The binder covers a patch of a phosphoesterase made mostly of loops: a glycine-rich stretch running into a short helix, a neighbouring segment bearing histidines and a glutamate, and a loop that presents a phenylalanine. A helical minibinder of 78 residues meets this surface mainly with its first two helices.

Target sequence: MNFFIMPCEILVFGDTHAQLFTDIPKILIKAISKADWVIHVGDFTSEKVLNRIIELKSSHFYGVYGNSDPLSIRKKLPSKNVICFNNIKIGFTHPVIGGPSTLTEKRVLTEFKDKNLDVIIYGHTHESKIEKKANKVIINPGKGYLEENTFGPHLTYVILTLDDEINAEIRKI

Starting binder sequence: QLTPEEREAYREDFRRRMAEAGQDPDKPPKSPEAAESFARWYSSYEGGPEMQLLRAELRAMPSREAFLEAQLERLDAQ

Structure prediction before any mutation:
């Protein structure tokens, strides 16, 4: 078991849908550099974006691919993952089928039901949400950028802080 | 296959998102550009069908709501 220094700040974002890294809002680019770790929950959607994030974070990055990601990303990232920060278990995925947040969240919770997770993170719905139930923190970071269209609410990301307690906060862009 | 409750969840969520975007669900997109923007949004929202299919179905439907109902029928058949 690896021991991580706490408090640990994790930037959680996804649904960036960017062709170039510089298309990502500057506030998010600054957050990537500042955070101790990055978790991206899919739909980058260019390999240029993925590669630049990896260049900045090195091994301090986890990601999953989403439904809009090309084969080049799908070859590099899993469809879902479970990681541990000390004794804190975090599962994350980009669901194949989206739609209403309530239906999508239910499917995600079912997929992870036997993993004994402390944090569950999912993307796809483009709607940010933080929910606490059954001793779990459930996070959807919302959309970080959509190149051509901004249907729906504000662009968002989440700062997940791991310490004696688990805290998550939605930030607006 | 979708339950009646699930279908209603799609309808409620869809109307809410249309309202947030200032779009009338009872009308079709106003232009080819608006249609393309809507189709791209829906592709990302559901995550299933190819863009060519979505574009064709959107052209065939009298409204965004009718388009959604066609998608629900497809999802129900799965």
């Amino acid at each position: 078991m690896n021991f991580f220094i706490m408090p640990c700040e994790i930037l959680v974002f996804g649904d960036t849908h960017a062709q170039l890294f510089t298309d990502i809002p500057k506030i998010l680019i600054k957050a990537i550099s500042k955070a101790d770790w990055v978790i991206h929950v899919g739909d980058f959607t260019s390999e240029k974006v993925l590669n630049r994030i990896i260049e900045l974070k090195s091994s301090h990055f986890y990601g999953v691919y989403g439904n809009s990601d090309p084969l080049s990303i799908r070859k590099k990232l899993p469809s879902k993952n479970v990681i541990c920060f000390n004794n804190i278990k975090i599962g994350f995925t980009h669901p194949v089928i989206g739609g209403p947040s309530t239906l999508t969240e239910k499917r995600v919770l079912t997929e992870f039901k036997d993993k004994n997770l402390d944090v569950i993170i999912y993307g796809h719905t483009h709607e940010s949400k933080i929910e606490k139930k059954a001793n779990k923190v459930i996070i959807n970071p919302g959309k970080g950028y959509l190149e051509e269209n901004t249907f729906g609410p504000h662009l968002t990301y989440v700062i997940l802080t791991l310490d004696d307690e688990i805290n998550a906060e939605i930030r607006k862009i | 296959q979708l339950t009646p409750e699930e279908r209603e969840a799609y309808r409620e969520d869809f109307r809410r998102r249309m309202a947030e975007a200032g779009q009338d669900p009872d009308k079709p997109p106003k232009s080819p550009e608006a249609a393309e923007s809507f189709a791209r949004w829906y592709s990302s929202y559901e995550g299933g069908p190819e863009m060519q299919l979505l574009r064709a179905e959107l052209r065939a439907m009298p409204s965004r709501e009718a388009f959604l109902e066609a998608q629900l029928e497809r999802l129900d058949a799965q």

All the structures and binding changes here are a computational model's predictions, not experimental observations. Each step alters the current lead, initially the starting design, and is compared with it.

We begin with A21I, in the binder's first helix, where Ala21 rests against the target's Phe151. If A21I is applied, binding is predicted to fall sharply. The model cannot place the variant with confidence, so there are no new contacts to read. A branched side chain may be hard to accommodate among these particular neighbours, but that is conjecture, and the change is dropped.

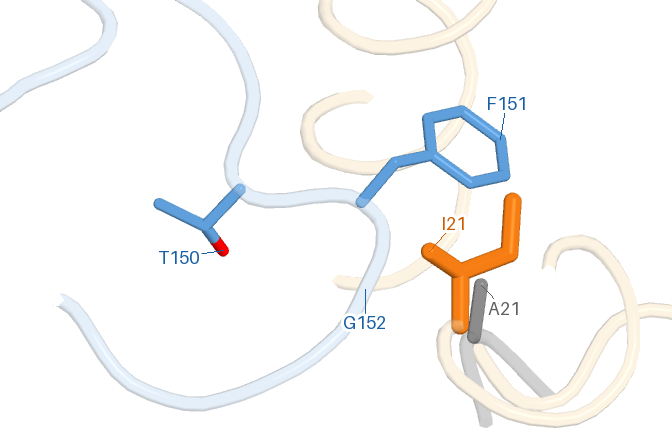
A21I, overlaid on the earlier design's pose near the target's Thr150, Phe151 and Gly152, with the old side chain gray, the new one orange and target residues blue. Here and below, any dashes link polar atoms that lie close in one sampled model; the description keeps to bonds found in a majority of the models.

E46L is in the second helix, where the binder's Glu46 makes a backbone-to-backbone hydrogen bond with the target's Gly98. The predicted verdict on binding is steady. Leu46 lies against Gly98 without that bond. Elsewhere the binder's Tyr10 gains hydrogen bonds to the target's Gly98 backbone and Arg107, and its Leu75 reaches the target's Ile97, while its Ala9 leaves the target's Pro100. Gains and losses probably cancel, and the lead stays.

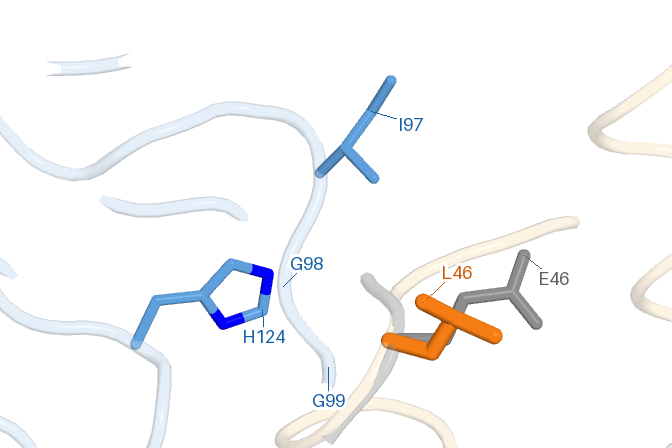
E46L beside the target's Ile97, Gly98, Gly99 and His124.

E20I alters a first-helix glutamate that only grazes the target's Gly152 and Pro153. The computed call is that binding is far down. No reliable pose emerges, and so slight an original contact does not explain the loss. The binder keeps Glu20.

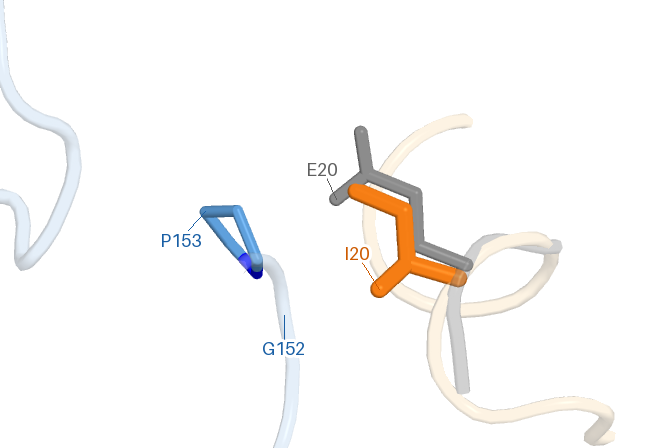
E20I, superimposed on the earlier design's pose, with the target's Gly152 and Pro153.

Next comes A9V+A21I+S44A. The binder's Ala9 sits on the target's Pro100 and Leu103, and its Ala21 on Phe151. Its Ser44, in the second helix, hydrogen-bonds to the target's His126 and, through the backbone, to His124. With these changes the modelled complex seems more tightly bound, and this becomes the current lead.

Val9 and Ile21 keep their predecessors' partners, offering them more hydrocarbon. Ala44 gives up the His126 bond, retains the backbone bond and touches Phe151. The binder's Trp41 gains the target's Thr150, while its Met18 and Gln23 leave Phe151. Better nonpolar packing is a plausible reason, though no single change can claim the credit. A21I fared badly alone, so its effect evidently depends on its company.

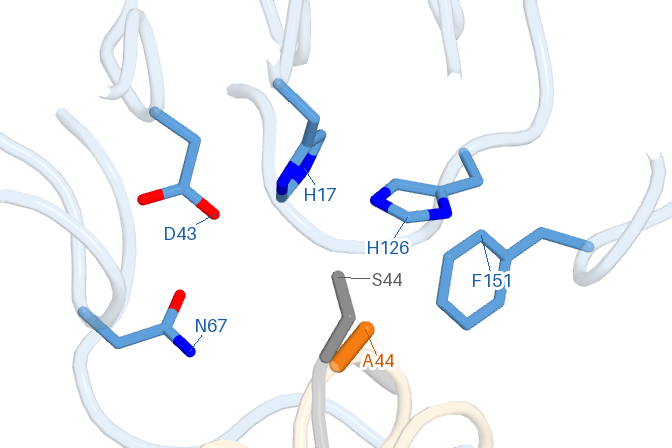
S44A among the target's His17, Asp43, Asn67, His126 and Phe151.

A44M+Y45T+G47L reworks the end of the second helix. The binder's Ala44 contacts the target's His124 and Phe151, its Tyr45 lies on Gly99 and pairs backbones with it, and its Gly47, in the following loop, brushes Asn67, Val96 and His124. Judged against the current lead, the trio confers greatly diminished predicted binding and is discarded. No trustworthy pose is found. Losing the tyrosine ring could cost packing, and replacing glycine could restrict the turn, but the effects cannot be separated.

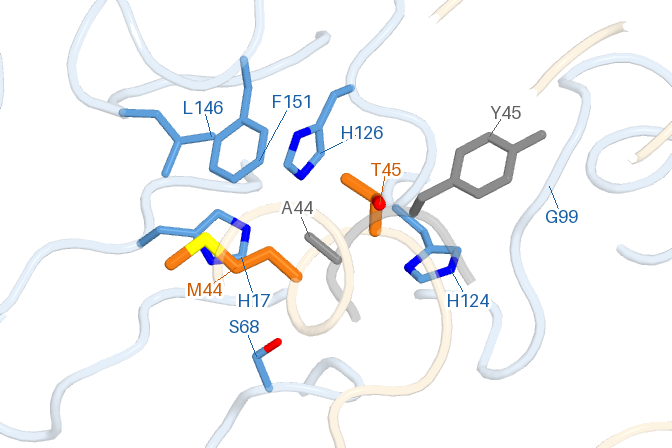
A44M+Y45T near the target's His17, Gly99, His124, His126, Leu146 and Phe151.

R17K+R40A+E46T alters three charged binder residues. Arg17, in the first helix, hydrogen-bonds to the target's Thr125 backbone and both leans on and forms a salt bridge with Glu127. Arg40, in the second, pairs with the target's Glu148, and Glu46 makes backbone bonds to Gly98 and His124. What this produces in the model is much weaker binding, without a dependable pose. Disturbing both arginines' charge pairs at once may be too costly, and the lead is unchanged.

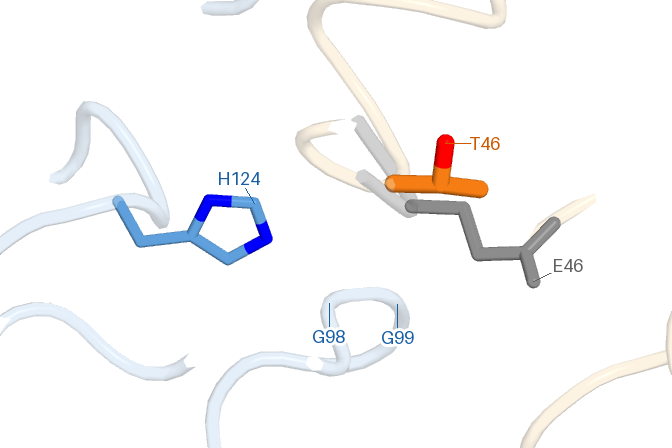
E46T with the target's Gly98, Gly99 and His124.

A44M+Y45I+E46V changes consecutive binder residues whose backbones bond to the target's His124, Gly99 and Gly98 respectively, with Ala44 also touching Phe151 and Tyr45 lying on Gly99. If these changes are applied, binding is expected to go up, and the variant becomes the current lead.

Those backbone bonds all survive. Met44 now reaches the target's His17 and Leu146, Ile45 settles against Thr125 and His126, and Val46 covers Gly99. The binder's Arg17 adds a bond to the Gly99 backbone, although its Trp41 loses Thr150. Nonpolar side chains surrounding intact hydrogen bonds probably fill space and screen those bonds from water. The gain belongs to the group, but it shows that Met44 was not in itself prohibitive in the earlier trio.

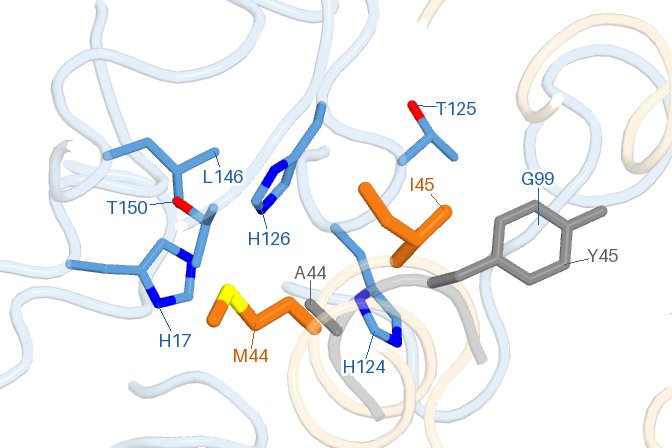
A44M+Y45I with the target's His17, Gly99, His124, Thr125, His126 and Leu146.

Now R17K is tried alone. The binder's Arg17 bonds to the backbones of the target's Gly99 and Thr125, and rests on Glu127 in a salt bridge. The modelled verdict is that binding is greatly worsened. Lys17 makes only glancing contact with Gly99, and a new salt bridge between the binder's Glu6 and the target's Lys106 does not compensate. Positive charge alone seems insufficient: arginine's longer reach and flat guanidinium let it serve several acceptors at once. Arg17 stays.

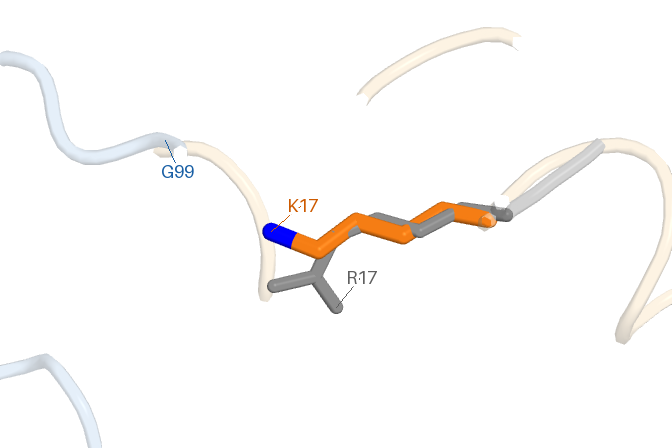
R17K near the target's Gly99, with the old binder overlaid on the new pose.

V9A+I21A+L68M restores two alanines and alters the fourth helix. The binder's Val9 contacts the target's Pro100 and Leu103, its Ile21 contacts Phe151, and its Leu68 has no consistent partner on the target. Here the predicted call is that binding is down by a wide margin, so the lead stands. Ala9 loses Leu103, Ala21 still touches Phe151, and Met68 remains off the interface. The binder's Tyr10 gains Gly99, but its Ser43 and Val46 lose backbone bonds to the target's Asn67 and His124. The smaller side chains may let the binder shift, though an indirect effect of Met68 cannot be excluded.

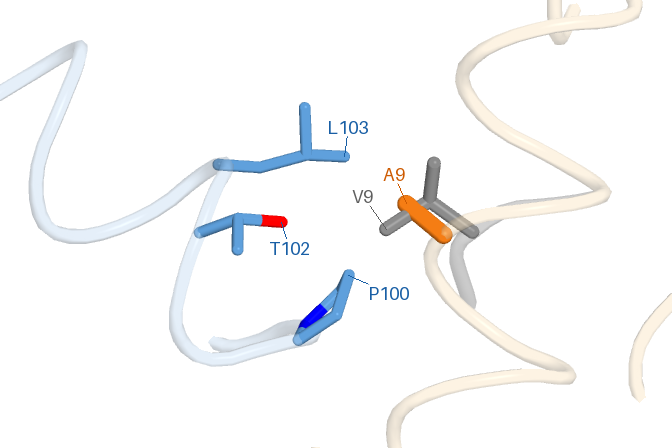
V9A beside the target's Pro100, Thr102 and Leu103.

I45W enlarges a binder residue that pairs backbones with the target's Gly99 and rests on Thr125 and His126. With I45W, the computed complex seems about as tightly bound. Trp45 keeps the backbone bond and lies on Gly99 and Phe151 instead. The binder's Met44 gains Phe151 as its Ile21 loses it, and its Arg17 loses the Gly99 bond, while its Tyr10 and Glu6 pick up the target's Gly98 and Lys106. This looks like an even trade, and Ile45 is retained.

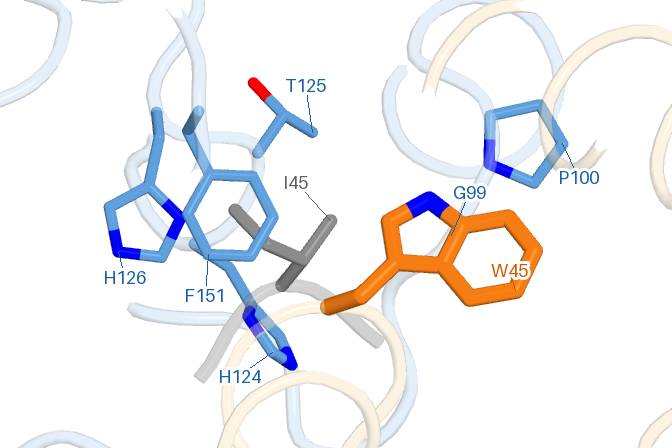
I45W among the target's Gly99, Pro100, Thr125, His126 and Phe151.

In E6D+I45V+V46L, the binder's Glu6 starts against the target's Leu103, its Ile45 against Gly99, Thr125 and His126, and its Val46 against Gly98, Gly99 and His124. Relative to the current lead, these changes confer severely diminished predicted binding and are not kept. The variant has no convincing placement. Leu46 was tolerated in the starting design, so shortening positions 6 and 45 may matter more, though the surroundings now differ.

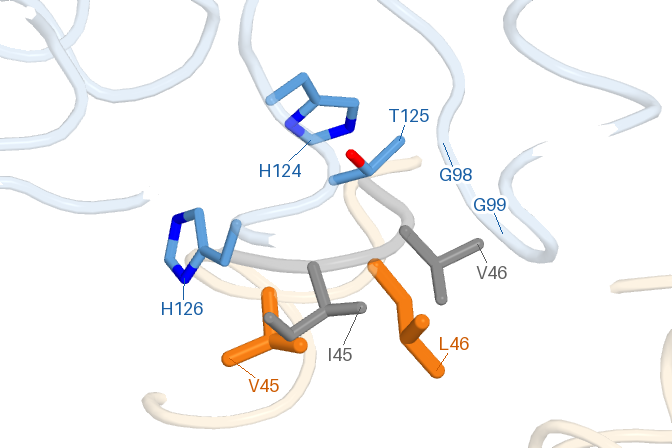
I45V+V46L near the target's Gly98, Gly99, His124, Thr125 and His126.

E20D+S37T+F38Y is a chemically conservative set. The binder's Glu20 lies near the like-charged Glu127 of the target, while in the second helix its Ser37 skims Phe151 and its Phe38 packs against that ring. What the set produces is far weaker predicted binding, and it is dropped. The pose is unresolved, and the old contacts do not identify a cause.

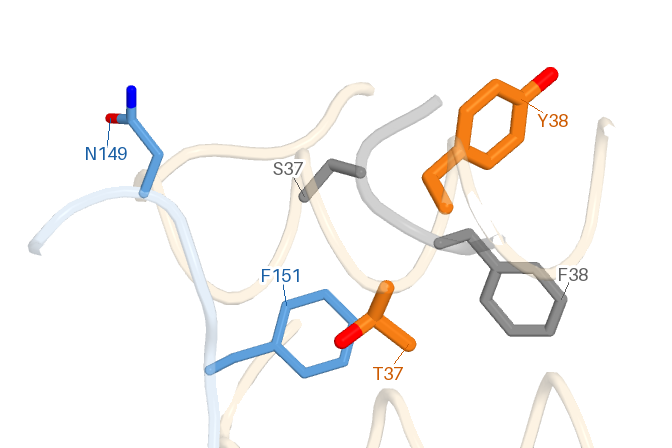
S37T+F38Y, placed on the earlier design's pose, with the target's Asn149 and Phe151.

R17E+I21V+V46L involves the binder's Arg17, which engages the target's Gly99, Thr125 and Glu127, its Ile21 on Phe151, and its Val46 along Gly98, Gly99 and His124. If these are applied, binding is expected to drop steeply, and the lead holds. The model offers no credible pose. Charge reversal is the likeliest culprit, since glutamate would repel Glu127 and cannot donate to backbone carbonyls, but it is not isolated here.

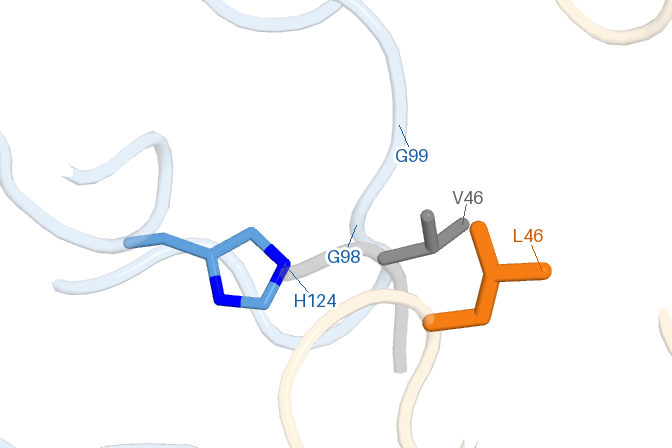
V46L with the target's Gly98, Gly99 and His124.

I45K puts a charge where the binder's Ile45 meets the target's Thr125 and His126 and bonds to Gly99. The computed verdict is markedly worsened binding, with no secure placement, so Ile45 stays. Tyrosine, isoleucine and tryptophan have all been accommodated here, suggesting that the site takes various bulky, uncharged shapes but penalizes burying an ammonium group.

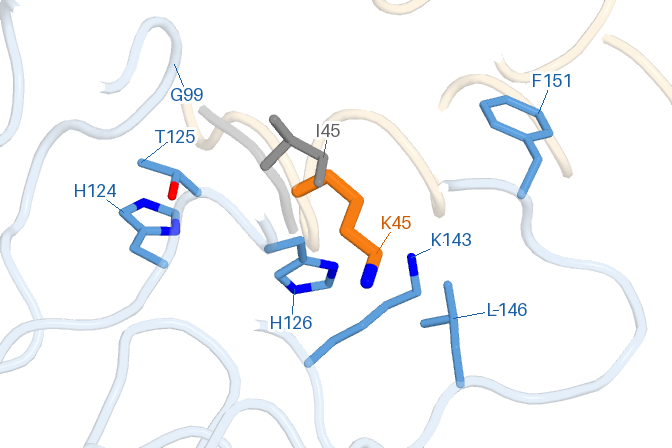
I45K, overlaid on the earlier design's pose, near the target's Gly99, Thr125, His126, Lys143 and Phe151.

Y10W is in the first helix, where the binder's Tyr10 rests on the target's Pro100 and Leu103 and hydrogen-bonds to Arg107. The model's call is that binding is up, making this the current lead. Trp10 forgoes the Arg107 bond but spreads across Ile97 and Gly99 as well as Pro100 and Leu103. Its broad indole probably suits this nonpolar surface, where glycine leaves room for a ring to approach the backbone.

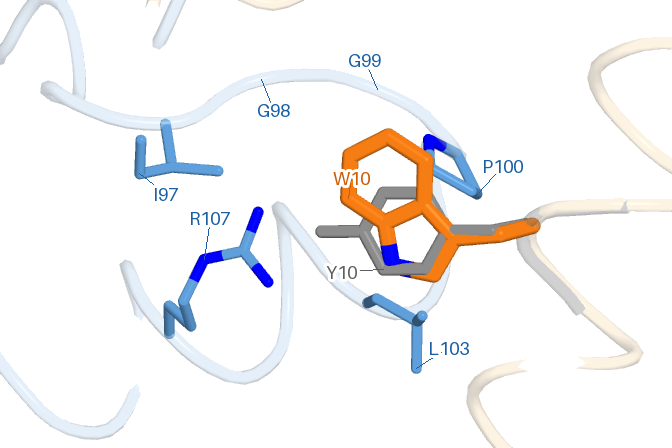
Y10W against the target's Ile97, Gly98, Gly99, Pro100, Leu103 and Arg107.

E6H+D13N+R16Q alters the first helix's charges. The binder's Glu6 touches the target's Leu103, its Asp13 lies on Pro100 near the like-charged Glu127, and its Arg16 forms a salt bridge with Glu127. With these changes the modelled complex seems much more loosely bound, and they are discarded. No pose is well supported. Losing the salt bridge may outweigh any relief of repulsion, although the individual effects are unknown.

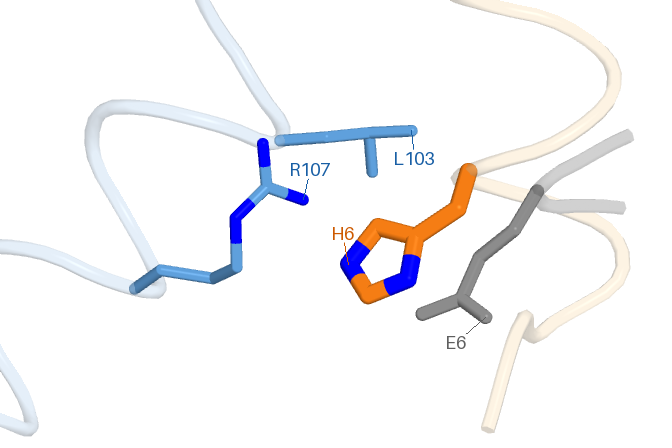
E6H, superimposed on the earlier design's pose, beside the target's Leu103 and Arg107.

The best design overall is therefore the lead obtained with Y10W, which differs from the start by A9V+Y10W+A21I+S44M+Y45I+E46V. It has a confidently modelled interface and is predicted to bind far better than the starting design.

Final binder sequence: QLTPEEREVWREDFRRRMAEIGQDPDKPPKSPEAAESFARWYSMIVGGPEMQLLRAELRAMPSREAFLEAQLERLDAQ

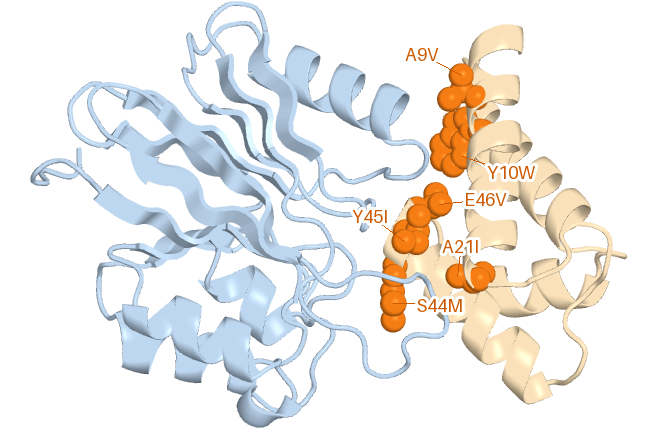
The whole final complex, with the target pale blue, the binder pale orange and the side chains that differ from the start as orange spheres.

For this target, the predictions favor nonpolar packing around a precise polar anchor. The anchor is the binder's Arg17, which joins the target's Gly99 and Thr125 backbones to Glu127, with the binder's Arg16 also pairing with that glutamate. The target's surface from Ile97 to Leu103 suits a broad aromatic at binder position 10, accompanied by valine at 9 and Leu75 against Ile97. The target's Phe151 is covered by the binder's Trp41 and Ile21, though that isoleucine is favored only in combination with other changes.

Binder residues 43 to 46 supply backbone bonds to the target's Asn67, His124, Gly99 and Gly98. The favored side chains there include a long, flexible methionine at 44 reaching the target's His17, His126 and Leu146, a bulky uncharged residue at 45, and valine at 46. The predictions argue against replacing Arg17, even with lysine, against lysine at 45, and against isoleucine at 20. More tentatively, since these were tried only in groups, they discourage shrinking positions 9, 21 and 45, replacing Gly47, or removing the Arg16 salt bridge.